Designing a minibinder against a Comamonadaceae response regulator

An aspartate at the end of a beta strand, the kind of residue on which response regulators are typically phosphorylated, marks one end of this site. It belongs to a response regulator transcription factor from Comamonadaceae, and the sequence shown may be just one domain of that protein.

Target: MKQRVFLAEDLSRMRGLLVDLFSSTGDFQVVGTACTEQEAERWLASHGDEWDLAIIDLVLDEGSGTNVVKRARQKNYGGVVAVLASCVTENLREHCYALGADTVFDEAETGRFLLWLGKVGADLPAPPGPGARVLPAVRA

Starting 68-residue minibinder: MSAREEMKKEIEELQKEFEETKDVENYKKKFEEFLKKFDPETADPDNFDLMEEAYQEVGRSIRKYEKQ

In silico complex, binder last:
Amino acid sequence: MKQRVFLAEDLSRMRGLLVDLFSSTGDFQVVGTACTEQEAERWLASHGDEWDLAIIDLVLDEGSGTNVVKRARQKNYGGVVAVLASCVTENLREHCYALGADTVFDEAETGRFLLWLGKVGADLPAPPGPGARVLPAVRA
Amino acid sequence: MSAREEMKKEIEELQKEFEETKDVENYKKKFEEFLKKFDPETADPDNFDLMEEAYQEVGRSIRKYEKQ
Repeated sequence: MKQRVFLAEDLSRMRGLLVDLFSSTGDFQVVGTACTEQEAERWLASHGDEWDLAIIDLVLDEGSGTNVVKRARQKNYGGVVAVLASCVTENLREHCYALGADTVFDEAETGRFLLWLGKVGADLPAPPGPGARVLPAVRA
Repeated sequence: MSAREEMKKEIEELQKEFEETKDVENYKKKFEEFLKKFDPETADPDNFDLMEEAYQEVGRSIRKYEKQ
């Protein structure tokens, strides 16, 4: 079963790696993309919970990635929301979790992010929604 | 001056310093110190919109500079 992926990110930053991973594994299907908050809101309004995984960069071309995290969780309690960020502090991680994110990766953690994606695509079940949130591996 | 106004001025001064020096590492370091003001357990939650806006402005400024 292919994981349906919504990408809200600066596509030029990570696009090649994600496209290569998705093409090589066959476990993912990109069902929507956005480079701005407005594009993401339009897509989420139209598609609701029609995605299994959202990959959201906090810094978008326009608007705020944190607003996209909130909208994604509002539309889909069962979907996995992964955040990409720079300048990640513990306070920022906790803020993202409060908005509905399941995991947050610093840009320096590209290897961990790609490894995590591989595990999600290899039959790991999606984490529960916000009411029964399961955090990723210990942050310390 | 309110605490919110002080934080907004702090970000404006940090952005001006970056525009003058183009020192990305210093900008990131000082912005990370700014982010410590927004502890979810202790900070005034009404100011988190300011944090989110600053994060976007700082992030876009760094990306624009590094793309040149």

All structures and outcomes here are computed predictions, with no laboratory measurement behind them.

The binder's third helix runs from target Asp57 and Asp10, along the loop spanning Leu58 to Ser64, to His95. Its second helix lies against target Cys87, Thr89 and Asn91. Each variant is compared with the working design, the best so far, and every replacement is in the binder.

Gln56Asn, in the third helix, is predicted to be neutral. Glutamine hydrogen-bonds to the backbone of target Leu58 and rests against Ser64, while the shorter amide bonds to Ser64 instead, apparently an even trade. The working design stays.

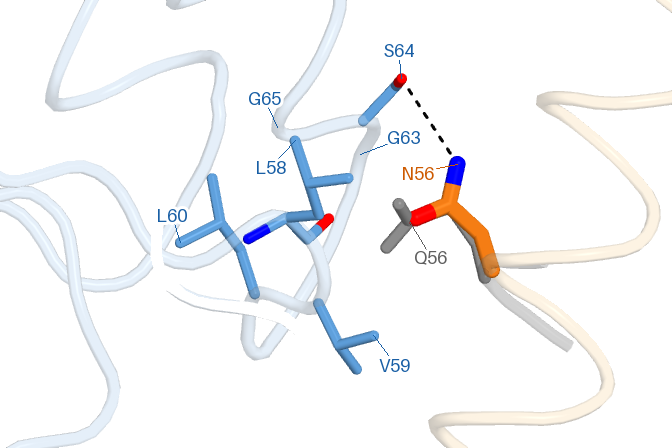
Gln56Asn near target Leu58 and Ser64, with the old side chain gray, the new one orange and target residues blue. Here and below, any dashes link polar atoms that lie close in one sampled model; some don't hold up in repeat predictions, and the text doesn't count them.

Together, Glu32Phe, Leu35Tyr and Arg60Lys are predicted to be strongly deleterious. Glu32 and Leu35 had covered target Thr89, and Arg60 had hydrogen-bonded to the backbone of target Leu60, Asp61 and Gly63. The variant has no reliable placement, and no single replacement can be blamed.

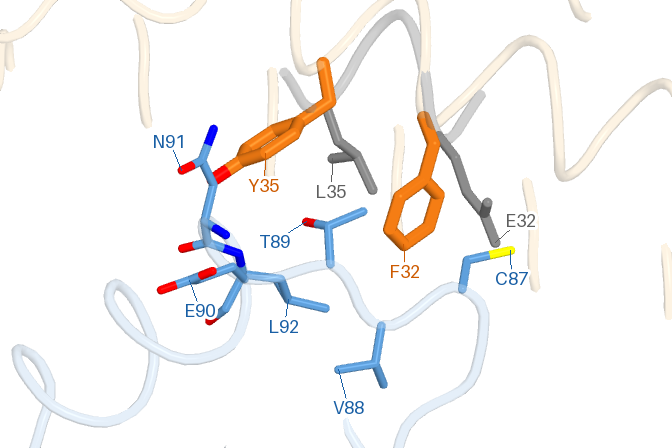
Glu32Phe and Leu35Tyr overlaid on the working design's pose, near target Cys87 and Thr89.

Arg60Glu alone is also predicted to be strongly deleterious, leaving the binding mode uncertain. Arginine can donate hydrogen bonds to backbone carbonyls. Glutamate cannot, and would probably be repelled by target Asp61 and Glu62.

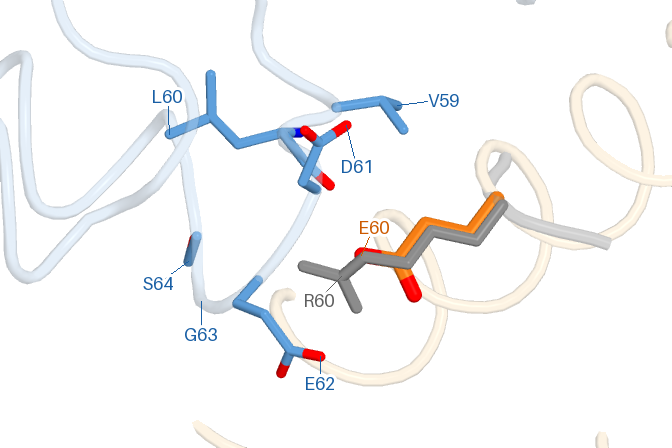
Arg60Glu overlaid on the working design's pose, beside target Leu60, Asp61 and Glu62.

For Met51Ser, the predicted effect is deleterious. Methionine lies against target His95, which serine is probably too short to reach, although the new complex is too uncertain to confirm this.

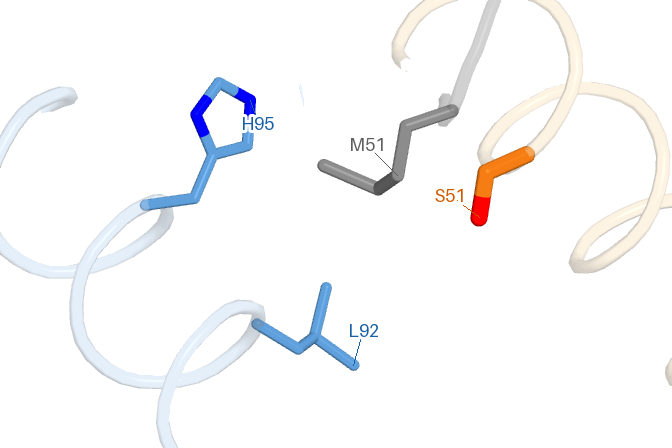
Met51Ser near target Leu92 and His95.

The combination of Leu35Ser, Gln56Val and Arg60Tyr is predicted to be highly deleterious. It removes the leucine against target Thr89 and the side chains that bonded to the Leu58 loop's backbone. No dependable arrangement emerges, and the effects cannot be separated.

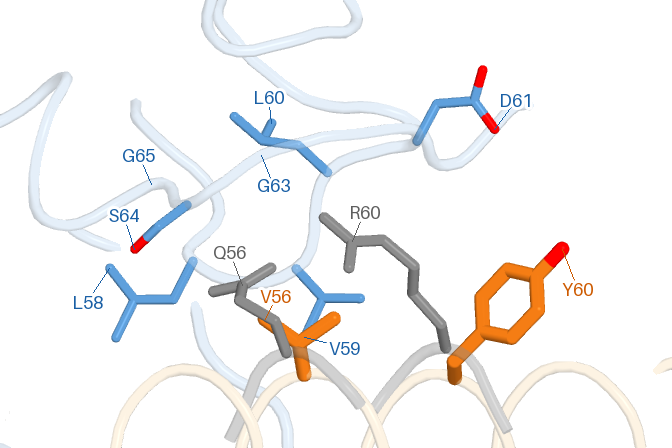
Gln56Val and Arg60Tyr along the target stretch from Leu58 to Gly65.

Gln56Phe is predicted to be deleterious. The ring contacts target Leu58, Ser64 and Thr66 but gives up the backbone hydrogen bond. A rigid aromatic group may fit this loop too poorly to make up the difference.

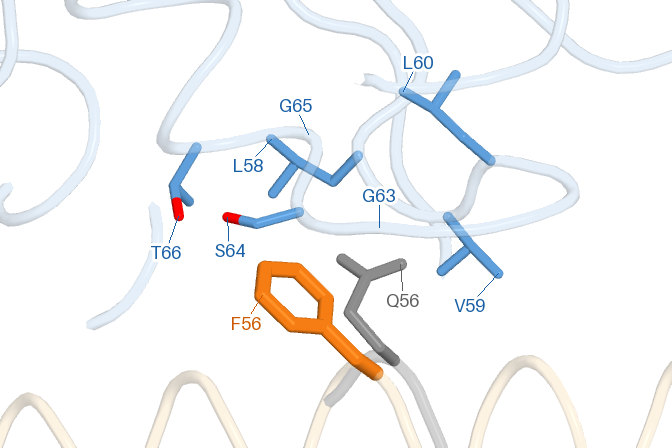
Gln56Phe near target Leu58, Ser64 and Thr66.

A variant carrying Glu32Thr, Leu35Tyr and Arg63Asp is predicted to be strongly deleterious, and its docking is unresolved. Aspartate would put a negative charge where Arg63 paired with target Asp57. That is a plausible cause, but the contacts at target Cys87 and Thr89 are altered too.

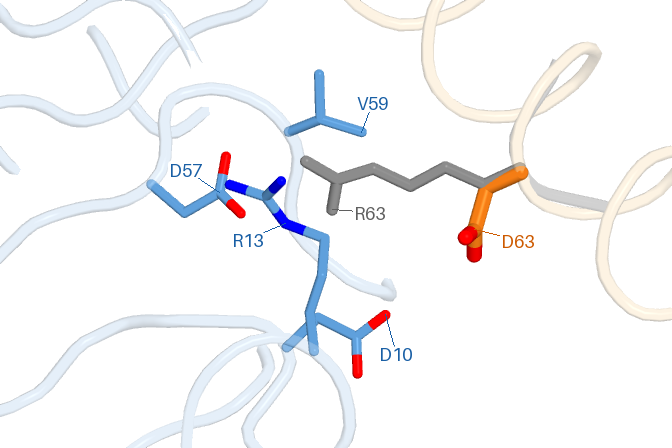
Arg63Asp overlaid on the working design's pose, near target Asp10, Arg13 and Asp57.

Met51Tyr with Glu52Ser and Arg60Asn is likewise predicted to be highly deleterious. Met51 had touched target His95, Glu52 had hydrogen-bonded to Thr66 and His95, and Arg60 had held the loop backbone. With no trustworthy complex, their shares of the loss are unknown.

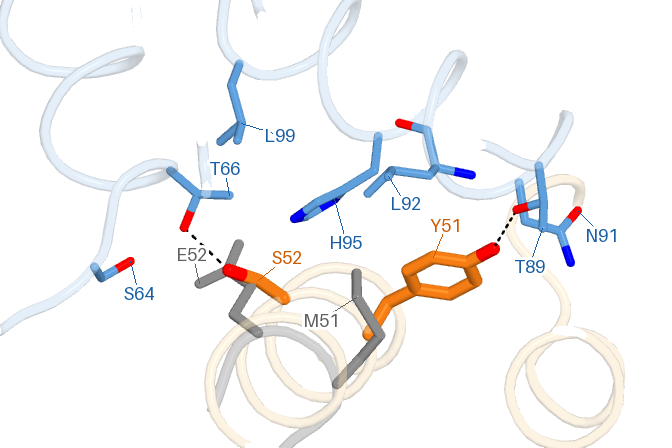
Met51Tyr and Glu52Ser near target Thr66, Leu92 and His95.

Met51Gln is predicted to be deleterious. Glutamine leaves target His95 and only brushes Asn91, although binder Glu52 gains a hydrogen bond to Ser64. Since glutamine is about as long as methionine, this and the serine result suggest that nonpolar character matters here.

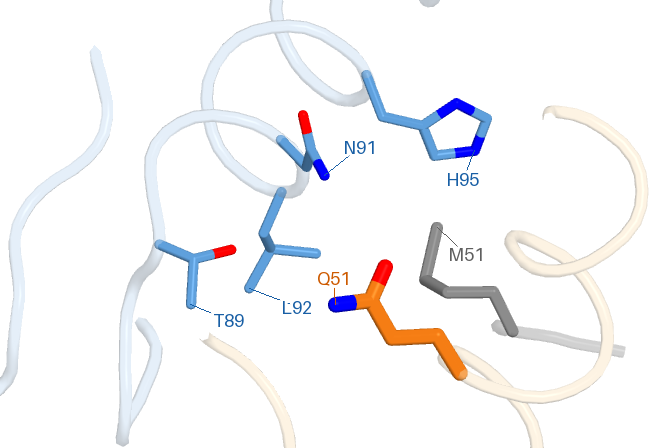
Met51Gln near target Asn91 and His95.

On its own, Glu32Met is predicted to be strongly deleterious, with no convincing placement on the target. Glutamate had simply rested against target Cys87 and Thr89, which methionine might also do, so the contacts do not explain the result.

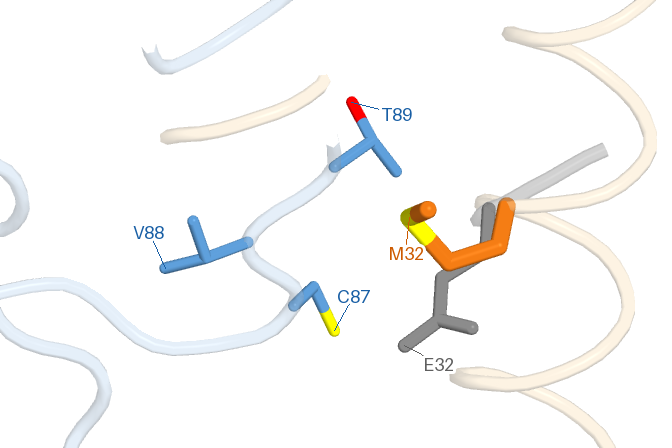
Glu32Met overlaid on the working design's pose, beside target Cys87, Val88 and Thr89.

Arg63Lys is predicted to be beneficial. Arginine paired with target Asp57 but sat close to the like charge of Arg13. Lysine avoids that neighbor and forms salt bridges with Asp10, Asp57 and Glu107, suggesting that its compact charged tip suits this acidic cluster better. Elsewhere, binder Glu41 gains a hydrogen bond to target His95 as Glu52 loses its own. This becomes the working design.

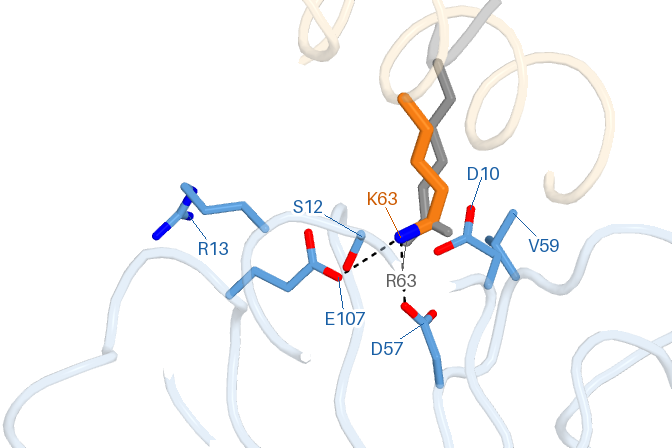
Arg63Lys among target Asp10, Arg13, Asp57 and Glu107.

Introduced together, Phe48Trp, Glu52Gln and Arg60Phe are predicted to be strongly deleterious, and the complex is poorly defined. Phe48 had grazed target His95, and Glu52 had bonded to Ser64. Phenylalanine cannot supply Arg60's bonds to the loop, a likely but unisolated contributor.

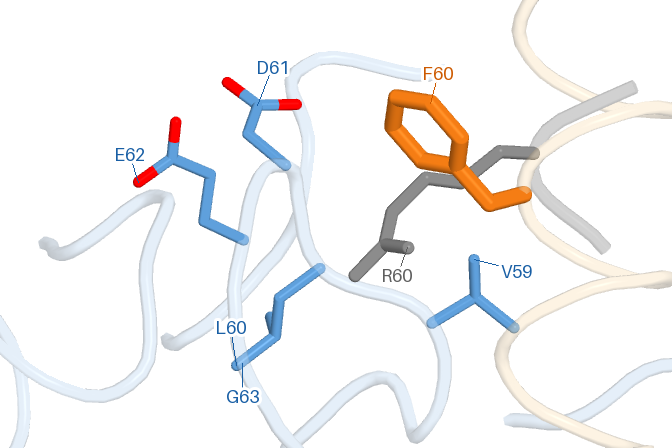
Arg60Phe beside the target loop from Val59 to Gly63.

The prediction for Lys28Arg, in the second helix, is deleterious. In the working design, lysine bonds to the backbone of target Ser86, lies against Cys87 and pairs with Asp106. Arginine only skims Ser86 and Cys87, perhaps because its broader tip fits less well.

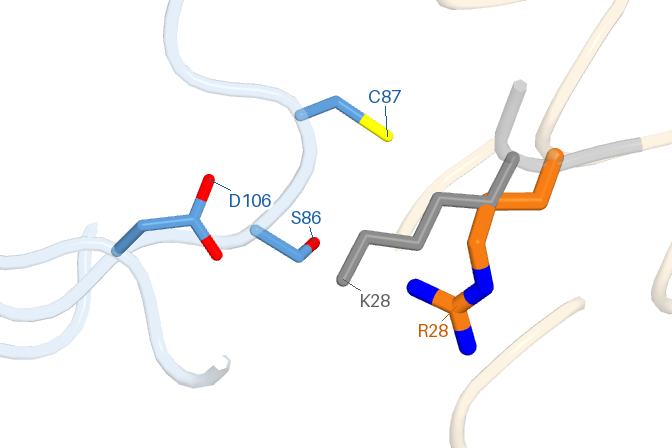
Lys28Arg near target Ser86, Cys87 and Asp106.

Tried again with Lys63 present, Gln56Asn is now predicted to be deleterious. The bond to target Leu58 goes as before, but this time no bond to Ser64 replaces it. That may explain the difference, although contacts around target Asn91 shift as well.

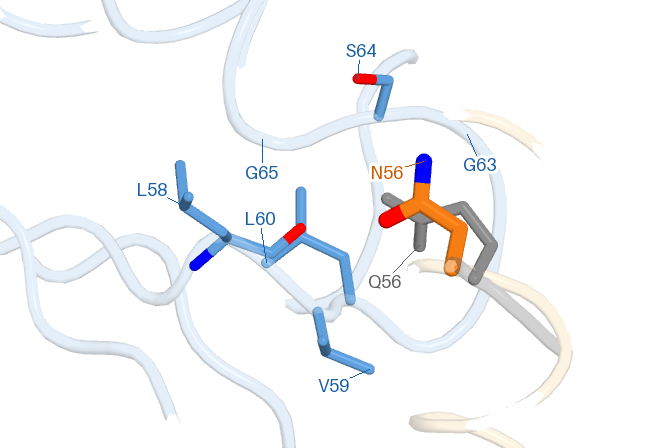
Gln56Asn near target Leu58, Val59, Gly63 and Ser64.

Lys36Phe is predicted to be beneficial. Lysine scarcely reached target Thr89 and Asn91, whereas the ring settles against Thr89. Binder Asp39 gains hydrogen bonds to target Thr89 and the Glu90 backbone, while Phe31 and Leu35 lose contact with Cys87 and Thr89, respectively. The ring seems to reseat the second helix, and it is carried forward.

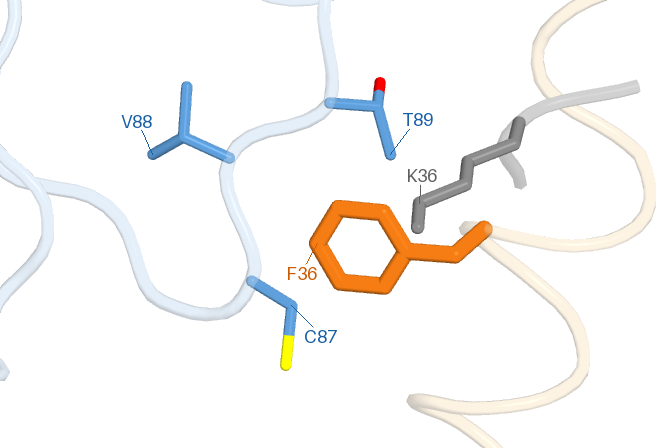
Lys36Phe beside target Cys87, Val88 and Thr89.

With Tyr55Ile, the predicted effect is strongly deleterious. Tyrosine spans target Val59 and Leu92 and hydrogen-bonds to the Ser86 backbone. Isoleucine has neither the reach nor the hydroxyl, which may be why no reliable complex is found.

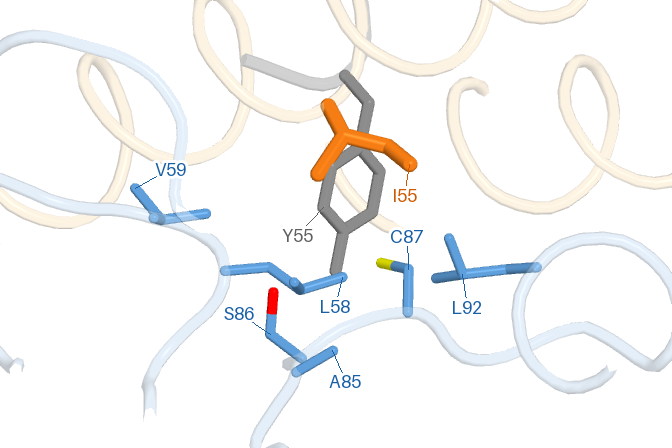
Tyr55Ile among target Val59, Ser86 and Leu92.

Lys29Arg, Gln56Leu and Ser61Glu are jointly predicted to be beneficial. Leucine exchanges the bond to target Leu58 for nonpolar contact with Val59, while still touching Ser64. Binder positions 29 and 61 make no persistent target contact before or after. Leucine is thus the likeliest contributor, but it is not tested alone, and all three enter the working design.

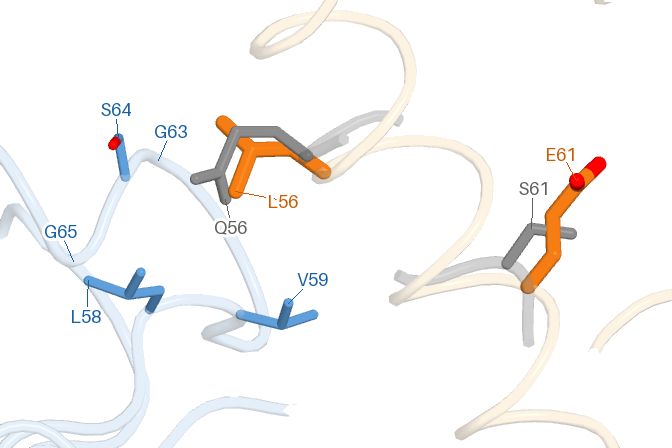
Gln56Leu and Ser61Glu, shown with target Leu58, Val59 and Ser64.

Ala43Lys is predicted to be neutral. Both side chains merely graze target Asn91, so the added length and charge appear to find no partner. Alanine stays.

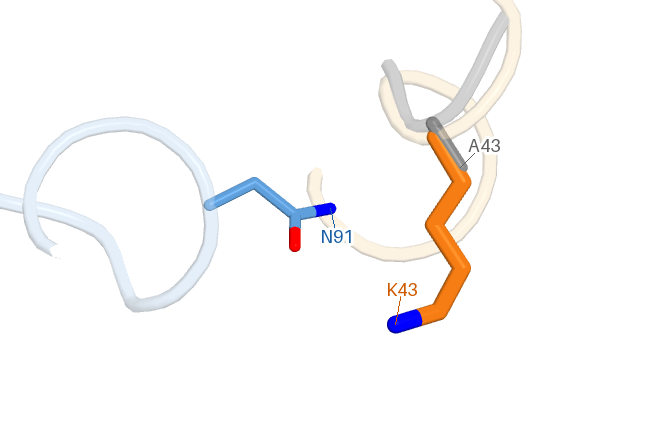
Ala43Lys near target Asn91.

The best design overall carries Lys29Arg, Lys36Phe, Gln56Leu, Ser61Glu and Arg63Lys. It is predicted to be far better than the start, and its interface is modelled with confidence.

Final design: MSAREEMKKEIEELQKEFEETKDVENYKRKFEEFLFKFDPETADPDNFDLMEEAYLEVGREIKKYEKQ

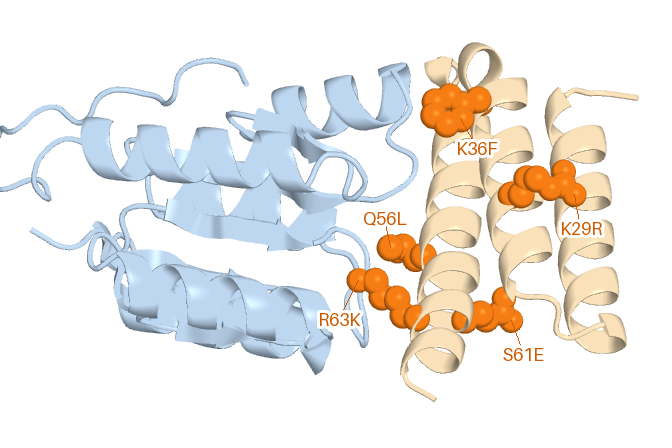
The final complex, with the target pale blue, the binder pale orange and side chains that differ from the start as orange spheres.

The predictions favor a third helix with lysine at binder position 63, facing target Asp10 and Asp57, and arginine at 60, bonding to the loop backbone. They favor tyrosine at 55, covering target Leu58, Val59 and Leu92 while reaching Ser86, and more tentatively leucine at 56, against Val59. On the second helix, they favor phenylalanine at 36, against target Val88 and Thr89, with Asp39 hydrogen-bonding to Thr89 and Asn91. Binder Glu52 and Lys67 add polar contacts with target Thr66 and Asp61, respectively.

They also favor keeping binder Lys28, Glu32 and Met51, although of these only Glu32 is a clear contact in the final model. The changes to avoid are an acid at 60, isoleucine at 55, phenylalanine or asparagine at 56, polar substitutes at 51, methionine at 32 and arginine at 28.